# Editing a minibinder against acyl-coenzyme A thioesterase 13

The target was acyl-coenzyme A thioesterase 13 from Drosophila rhopaloa.

Target sequence: MSSKKKGLDIILATAEYVTGTKGFDQVLRMIKITDGGDGRAVGEFTVAKEHLNRQGTLHGGLMATIVDICTTYALMSKGSHPGVTANLNICFTAPAHLGEVIQLDCNTVRAGKKMAYLDCLLTRKSDGKVIAKGGQVKYIQFDKKKLDY

Starting minibinder sequence: SEFEDQERLLKVLAARVPHFLEETPDDEDTKAYLIYQLERVMKYARENGREAMYKEAERLLKMVKQ

A model of the two together, with the target as the first chain:
Amino acid sequence: MSSKKKGLDIILATAEYVTGTKGFDQVLRMIKITDGGDGRAVGEFTVAKEHLNRQGTLHGGLMATIVDICTTYALMSKGSHPGVTANLNICFTAPAHLGEVIQLDCNTVRAGKKMAYLDCLLTRKSDGKVIAKGGQVKYIQFDKKKLDY
Amino acid sequence: SEFEDQERLLKVLAARVPHFLEETPDDEDTKAYLIYQLERVMKYARENGREAMYKEAERLLKMVKQ
Repeated sequence: MSSKKKGLDIILATAEYVTGTKGFDQVLRMIKITDGGDGRAVGEFTVAKEHLNRQGTLHGGLMATIVDICTTYALMSKGSHPGVTANLNICFTAPAHLGEVIQLDCNTVRAGKKMAYLDCLLTRKSDGKVIAKGGQVKYIQFDKKKLDY
Repeated sequence: SEFEDQERLLKVLAARVPHFLEETPDDEDTKAYLIYQLERVMKYARENGREAMYKEAERLLKMVKQ
């Protein structure tokens, strides 16, 4: 089995675990993973009514959650454990509306021994327009005490 | 349920062990993480009478420790 395929298998199993476990992360169960491995995770979803803010556009908090969790899928596809968020950032560059298909493309920019640097681009699939650009920095050195949050 | 959560976690570990062994076998942090999580699954399985879960986690643990 290729390095990429093993990494993709980790993403798929992790997504089932994350969205199947009772809790906040179930909000991401609409995301279909379409590609991944070797530090990358690609997925998509269709904007539904429950994803909208009060203005009727894709909720910024939901997009930030996507950056947080899906960049972690990209990281784990290289064999890392999920680590702990040190920084989460997002810039919102265009609105997205009900019924639009949004693609997420998350990448490991760099994964050292202690820190990982991750990014994610959210685009409208129909025309490639950038909806948001985000990133995350994670502590990835294993420490039993931090596994409790 | 807790059992279903542990089964999903075990599936994650089952995907991670082949990657560790074939791609990053010298990564001591990953090795320690996998051992830690597999031993926790085994403890849960023993305490809750989940023989199949215990045997699968034990199989993976032996692969990691070899």

All structures and binding effects described here were predicted by computation, and none was measured.

1. The first variant combined p.Leu9Glu, p.His19Glu, p.Glu23Tyr and p.Ala32Tyr, and was predicted to diminish binding greatly. In the starting design, which remained the template, binder Leu9 lay against target Tyr17, His19 against target Lys6, Ile10, Lys78 and Gly79, and Ala32 against target Phe142. Binder Glu23 formed a salt bridge with target Lys6. The variant could not be placed reliably, so the loss could not be traced to one site.

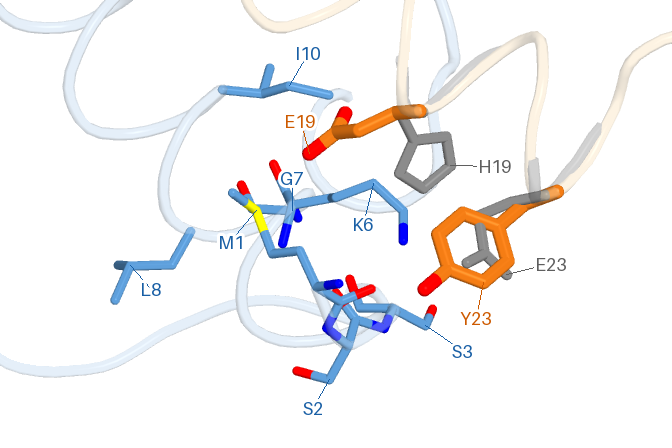
Edits p.His19Glu and p.Glu23Tyr laid onto the template's pose near target Ser3, Lys6 and Ile10, with old side chains gray, new ones orange and target residues blue. Dashes in these pictures mark polar contacts in a single prediction; a bond that most other predictions lack is treated as absent in the text.

2. Together, p.Asp5Glu and p.Asp29Asn were predicted to be neutral, and neither was kept. Binder residue 5 still touched target Thr21. Binder Asn29 preserved the hydrogen bond to the backbone of target Phe142, added one to that of Lys113, and shifted its packing from Phe142 to Gln141. An amide can hydrogen-bond much as a carboxylate does, which suggested that the charge was dispensable.

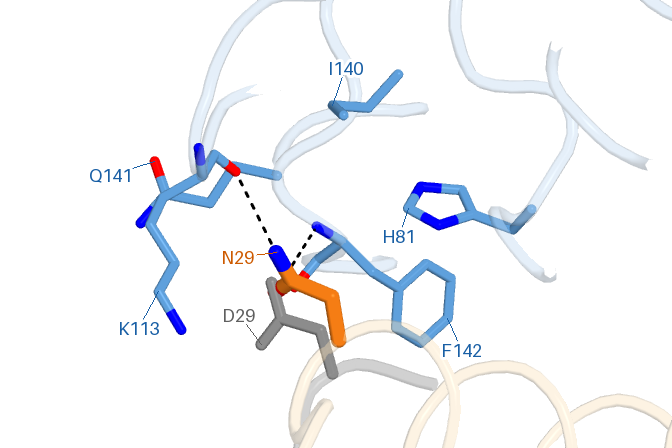
Edit p.Asp29Asn beside target Lys113, Gln141 and Phe142.

3. A sharp fall in binding was predicted for p.Asp5Ile, p.Leu9Glu, p.Lys11Ile and p.Glu22Arg, and the template stood. The binder shifted, and its residues 5, 9 and 22 lost hold of target Thr21, Tyr17 and Lys6, respectively. Binder Ile11 only grazed target Ala13, as lysine had. Reversing the charge at position 22 plausibly turned a salt bridge with target Lys6 into a repulsion.

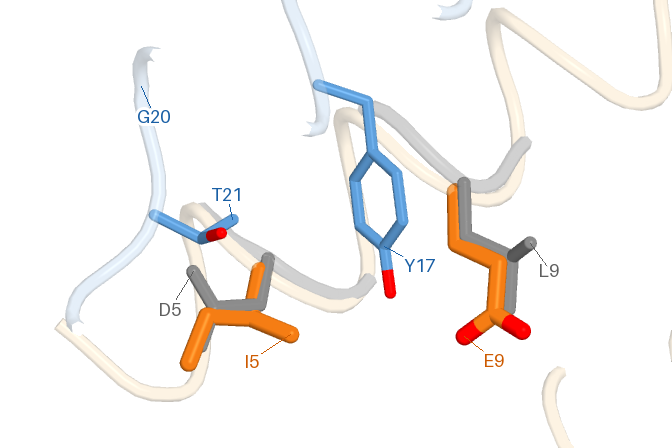
Edits p.Asp5Ile and p.Leu9Glu near target Tyr17, Gly20 and Thr21.

4. The set p.Asp5Glu, p.Leu9Phe, p.Arg16Asp and p.Ala32Phe was predicted to be strongly deleterious and was discarded. Binder Arg16 had reached target Ile10 and His81 and hydrogen-bonded to the backbone of Gly79 and Ser80. A short aspartate would probably not span that distance, but no dependable pose emerged to confirm this.

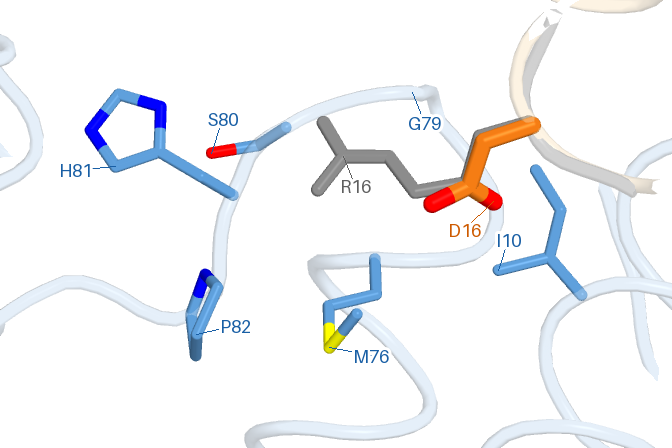
Edit p.Arg16Asp laid onto the template's pose near target Ile10, Gly79, Ser80 and His81.

5. With p.Asp5Glu, p.Glu22Lys, p.Asp29Glu and p.Ala32Thr, predicted binding diminished greatly, so the template was retained. The binder settled in a different pose. Its Glu5 still met target Thr21, but Glu29 left target Phe142 for Gly79, and Lys22 and Thr32 had no stable partner. Again, a positive charge at position 22 may have been ill suited to target Lys6.

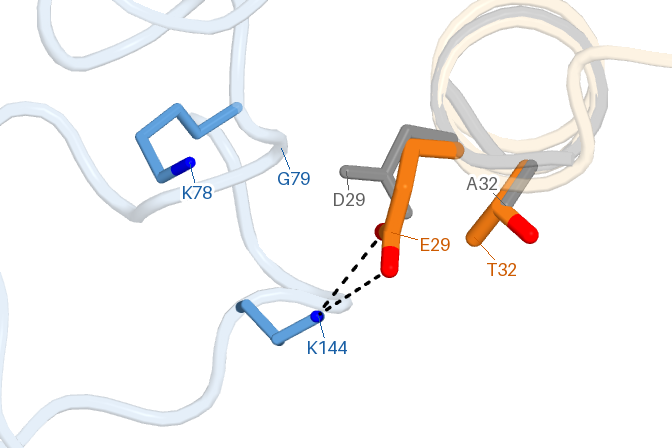
Edits p.Asp29Glu and p.Ala32Thr near target Lys78, Gly79 and Lys144, with the template laid onto the new pose.

6. The variant bearing p.Ala15Ile, p.Glu22Met, p.Ala32Asp and p.Tyr33Phe was predicted to be highly deleterious and was dropped. Binder Ile15 kept the contacts with target Asp9 and Ile10, and Phe33 those with target His81, Pro82 and Phe142. However, binder Met22 could not form the salt bridge with target Lys6, and Asp32 set a charge against the nonpolar ring of target Phe142. Either could have contributed.

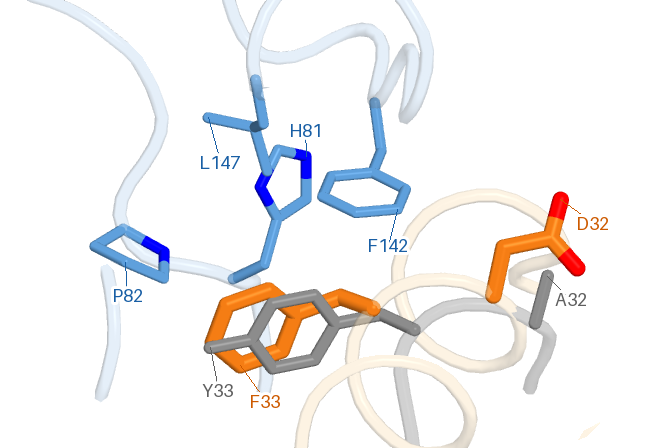
Edits p.Tyr33Phe and p.Ala32Asp beside target His81, Pro82 and Phe142.

7. Combining p.Asp5Leu, p.Arg16His, p.Tyr36Pro and p.Gln37Tyr was predicted to diminish binding severely, and no edit was kept. The variant's position was uncertain. In the template's second helix, Tyr36 had covered target Phe142, Lys144 and Leu147, while Gln37 had no lasting contact. Proline removed that broad ring and, lacking a backbone NH, may also have distorted the helix.

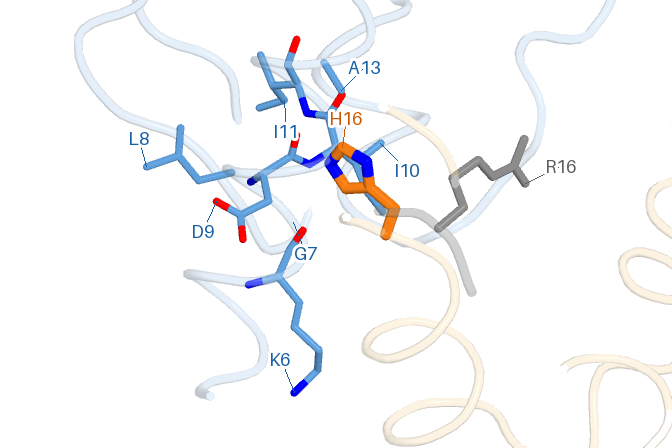
Edit p.Arg16His laid onto the template's pose near target Lys6, Ile10 and Ala13.

8. The pair p.Arg8His and p.Gln37Ser was predicted to be deleterious, leaving the template unchanged. Binder His8 lay against target Glu16, Tyr17 and Gly20 but lacked arginine's hydrogen bond to the Gly20 backbone. Binder residue 37 stayed clear of the target, making that bond the likelier cause. A new salt bridge from binder Lys11 to target Glu16 did not compensate.

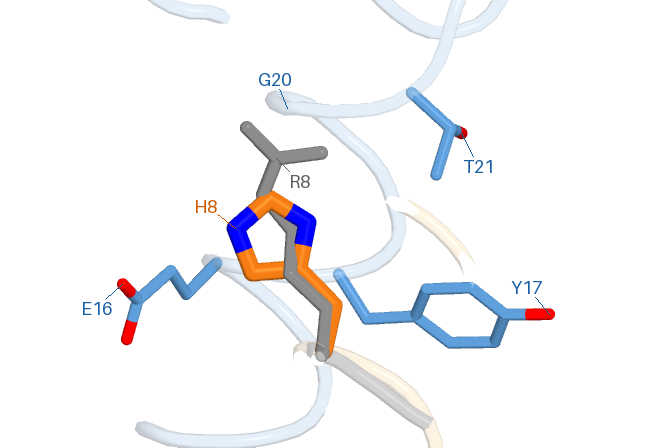
Edit p.Arg8His beside target Glu16, Tyr17 and Gly20.

9. Predicted binding fell steeply with p.Leu9Ala, p.Glu22Ser, p.Asp29Glu and p.Gln37Phe, which were all set aside. The edits shortened the side chain facing target Tyr17, removed a charge paired with target Lys6, and lengthened the residue bonded to the backbone of target Phe142. Without a trustworthy pose, these effects could not be separated.

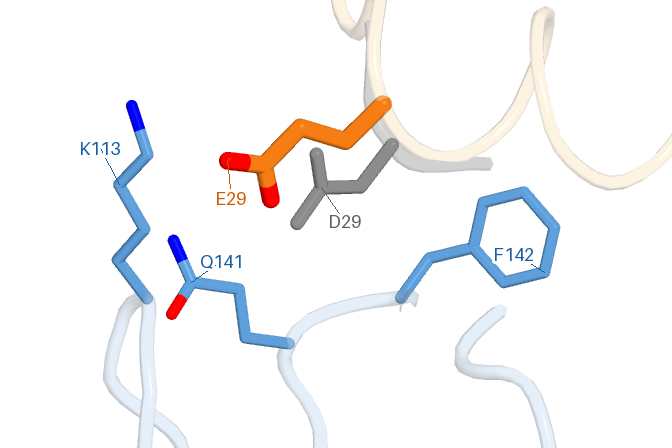
Edit p.Asp29Glu laid onto the template's pose near target Lys113, Gln141 and Phe142.

10. The edits p.Asp5Tyr, p.Val12Tyr, p.His19Ala and p.Asp29Ile were predicted to be very deleterious and were not adopted. No pose was well defined. Binder Val12 had fitted against target Ala13 and Tyr17, where tyrosine may have been too large. Binder Ala19 gave up a ring that had touched both a target helix and a loop, and Ile29 offered no side-chain hydrogen bonding.

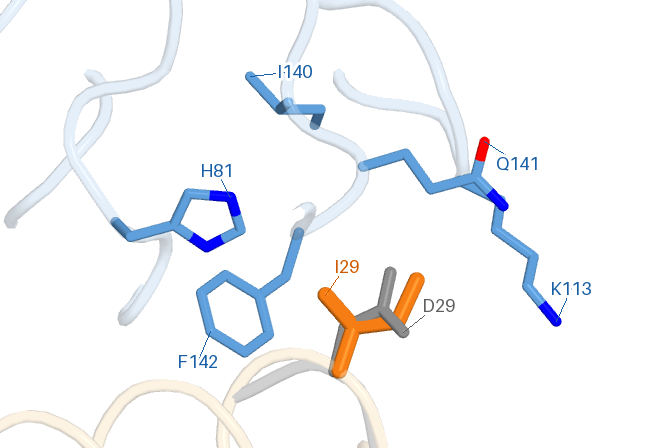
Edit p.Asp29Ile laid onto the template's pose near target Lys113, Gln141 and Phe142.

11. A variant with p.Asp5Ile, p.Leu9Met, p.Arg16Phe and p.Tyr33Leu was predicted to diminish binding greatly, so the template stayed. Binder Ile5 and Met9 still met target Thr21 and Tyr17. Binder Phe16 reached target Met76 but lost His81 and the backbone hydrogen bonds, while binder Leu33 no longer touched target Pro82. Binder Glu22 also lost its packing against target Lys6, and Glu23 its salt bridge there, so the damage appeared to be spread out.

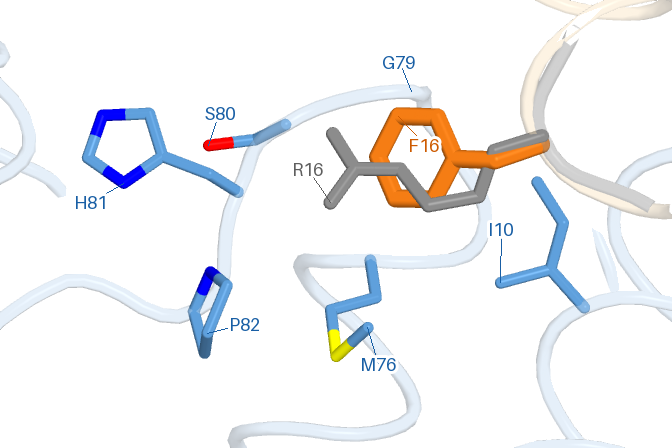
Edit p.Arg16Phe among target Ile10, Met76, Gly79 and Ser80.

12. For p.Arg8Val, p.Arg16Tyr, p.Glu22Asp and p.Glu23Met, the prediction was strongly deleterious, and the variant was abandoned. Both binder arginines that had hydrogen-bonded to the target backbone were gone, and the acids facing target Lys6 were shortened or removed. The complex was too uncertain to show which loss mattered most.

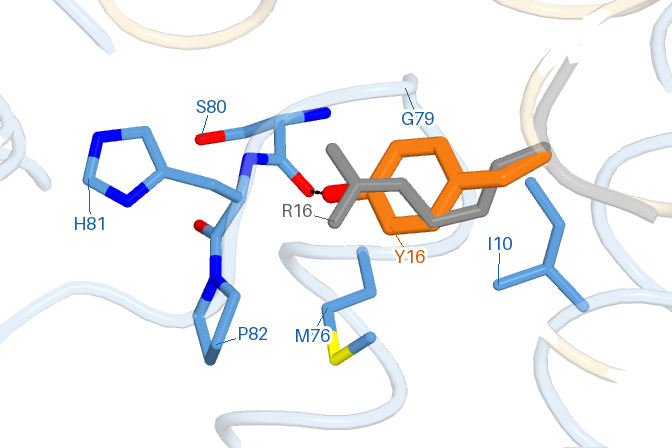
Edit p.Arg16Tyr near target Ile10, Met76, Ser80 and His81.

13. The conservative pair p.Leu9Met and p.Glu23Asp was predicted to diminish binding markedly and was not retained. Binder Met9 still rested on target Tyr17. Binder Asp23 kept the salt bridge with target Lys6 but lost its packing against Ser3 and Lys6, and binder Arg16 drew away from target His81. These modest changes did not explain so large an effect.

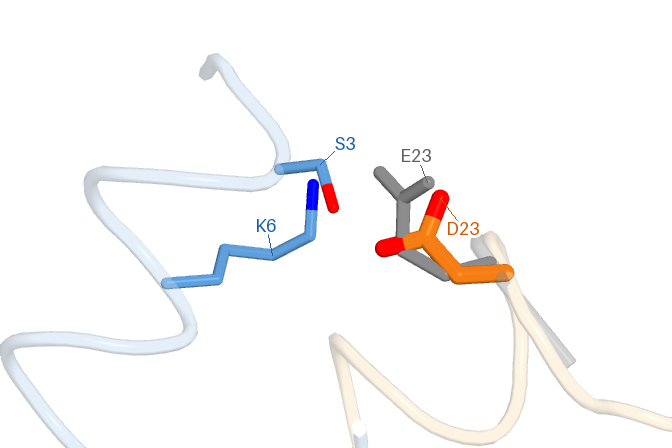
Edit p.Glu23Asp beside target Ser3 and Lys6.

14. Pairing p.Ala15Ser with p.Glu23Asp was predicted to be deleterious, and the template held. In a different pose, binder Ser15 left target Asp9 and Ile10 and only brushed Glu16, while binder Asp23 paired with target Lys4 instead of Lys6. Both variants containing Asp23 had now fared poorly, hinting that the shorter acid suited this site less well.

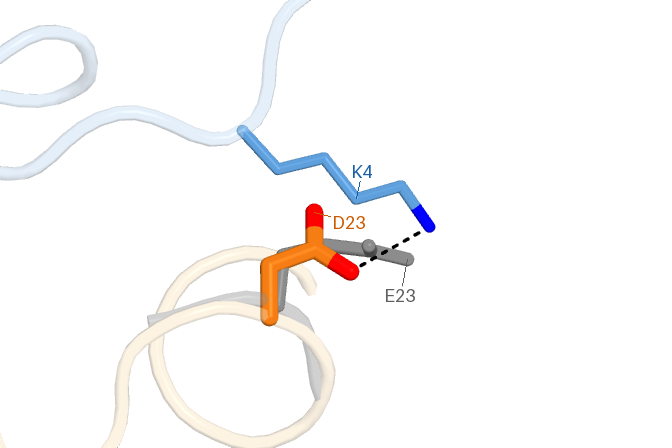
Edit p.Glu23Asp beside target Lys4, with the template laid onto the new pose.

15. The variant with p.His19Tyr and p.Ile35Thr was predicted to boost binding and became the template. Binder Tyr19 kept histidine's contacts with target Lys6, Ile10, Lys78 and Gly79, extended to Ser3 and Gly7, and hydrogen-bonded to the backbone of Lys78. The longer, hydroxyl-tipped ring seemed to fill the space between the target's first helix and the Lys78 region more fully. Binder residue 35 made no stable contact before or after, so Tyr19 was the likelier source of the gain, though it was not tested alone.

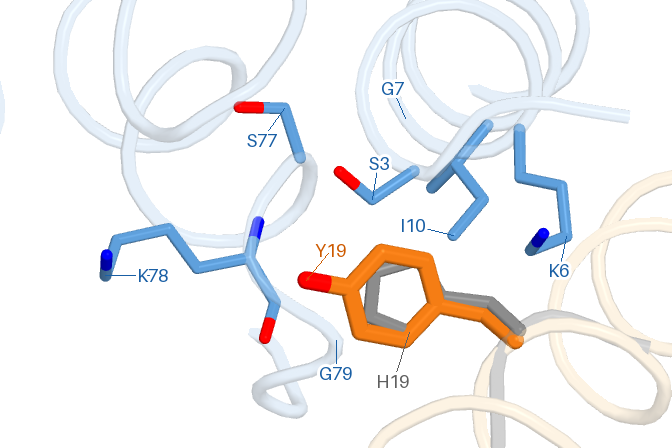
Edit p.His19Tyr among target Ser3, Lys6, Gly7, Ile10 and Lys78.

16. On the new template, p.Val12Ile, p.Ala15Glu, p.Arg16His and p.Gln37Leu were predicted to be highly deleterious, and none was carried forward. The binder could not be positioned with confidence. Its Glu15 would have brought a negative charge close to target Asp9, and Ile12 and His16 may have fitted poorly around target Ala13 and Ile10. Binder Gln37 had only skimmed target Leu147 and Tyr149.

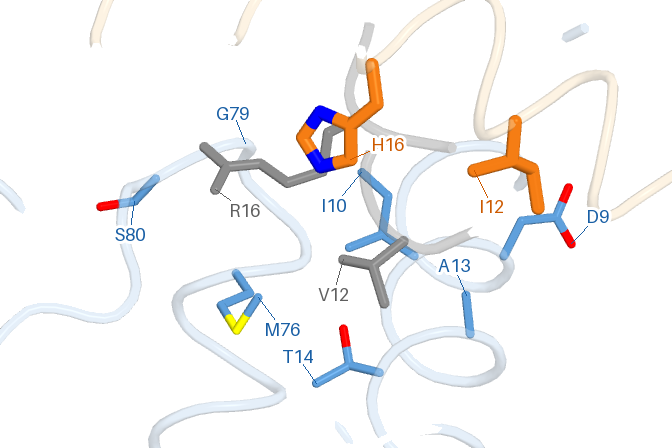
Edits p.Arg16His and p.Val12Ile near target Ile10, Ala13, Thr14 and Met76.

17. The combination p.Asp5Asn, p.Arg8Leu, p.Ala15Ile and p.Thr30Ile was predicted to diminish binding and was passed over. Binder Leu8 still lay against target Glu16, Tyr17 and Gly20 but, like histidine earlier, made no hydrogen bond to the Gly20 backbone. Binder Asn5 loosened from target Thr21, and Ile15 kept alanine's partners. New contacts from binder Ile30 to target Ser80 and His81 evidently did not offset the losses.

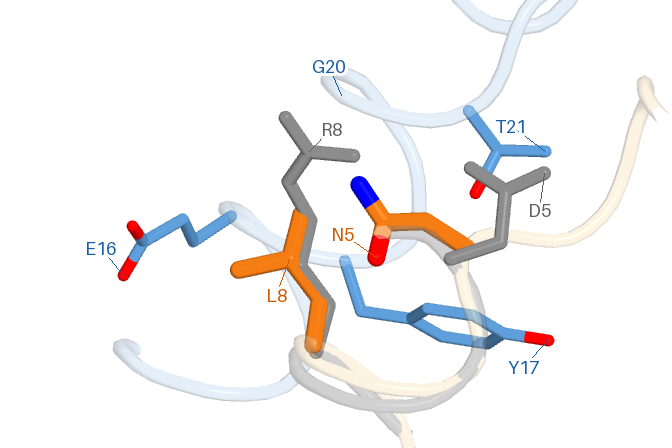
Edits p.Arg8Leu and p.Asp5Asn near target Glu16, Tyr17, Gly20 and Thr21.

18. Together, p.Leu9Met, p.Arg16Met, p.Pro18Asp and p.Met63Leu were predicted to be beneficial, and all entered the template. Binder Met16 gave up arginine's backbone hydrogen bonds but lay against target Ile10, Met76 and His81, a largely nonpolar patch that plausibly suited a flexible, uncharged chain. Where binder Pro18 had only grazed target Lys6, Asp18 formed a salt bridge, while binder Glu23 lost its own. Binder Met9 stayed on target Tyr17, and Leu63, in the third helix, lay outside the interface. No single edit could be credited.

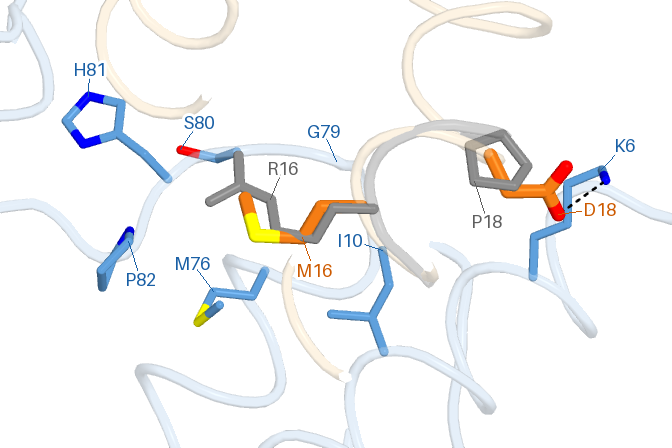
Edits p.Arg16Met and p.Pro18Asp near target Lys6, Ile10, Met76 and His81.

19. The edits p.Met9Lys and p.Ala32Leu were predicted to be neutral, so the template was kept. Binder Lys9 still contacted target Tyr17, probably through its hydrocarbon stem, much as methionine had. Binder Leu32 met target Phe142 as alanine had, and the extra bulk brought no evident benefit.

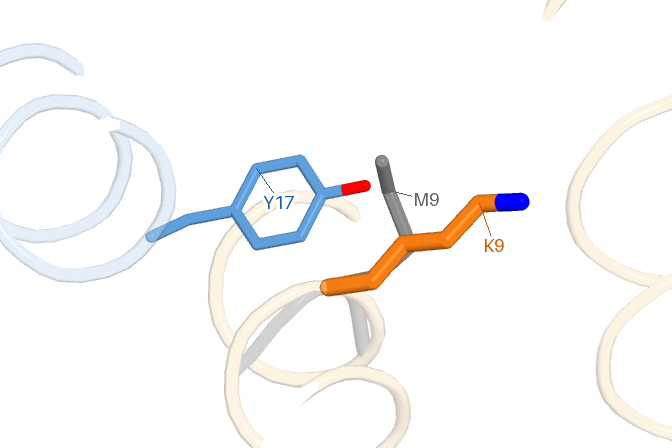
Edit p.Met9Lys beside target Tyr17.

The best design was variant 18, which carried p.Leu9Met, p.Arg16Met, p.Pro18Asp, p.His19Tyr, p.Ile35Thr and p.Met63Leu. It had a confidently modelled interface and was predicted to bind far better than the starting design.

Final sequence: SEFEDQERMLKVLAAMVDYFLEETPDDEDTKAYLTYQLERVMKYARENGREAMYKEAERLLKLVKQ

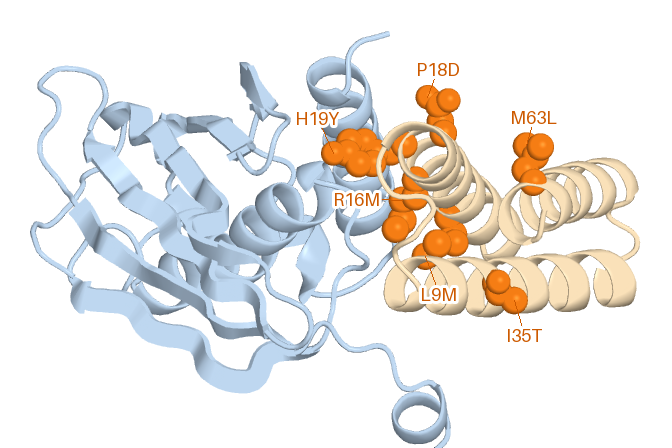
The final complex, with the target pale blue, the binder pale orange and the side chains that differ from the start as orange spheres.

The predictions favored a binder whose first helix ran along the target's first helix. At its center, they favored tyrosine at binder position 19, reaching from target Ser3 and Ile10 to the Lys78 backbone, and a long, flexible residue at 16, with methionine against target Ile10, Met76 and His81 in the best design. Target Lys6 was best met by acids, namely binder Asp18 and Glu22, with Glu23 beside target Ser3. Further along, the preferred binder residues were Arg8, bonded to the backbone of target Gly20, a side chain with a long hydrocarbon portion at 9 against target Tyr17, and compact, nonpolar Val12 and Ala15.

On the binder's second helix, the predictions favored aspartate or asparagine at 29 for the backbone of target Phe142, alanine or leucine at 32 for its ring, and the tyrosines at 33 and 36, which together covered target His81, Pro82, Phe142, Lys144 and Leu147. They weighed against replacing binder Arg8 or Glu22, shortening Glu23, and placing glutamate at 9, a ring or an acid at 16, an aromatic or polar residue at 32, or proline at 36. Because every variant carried several edits, each of these preferences remained an inference.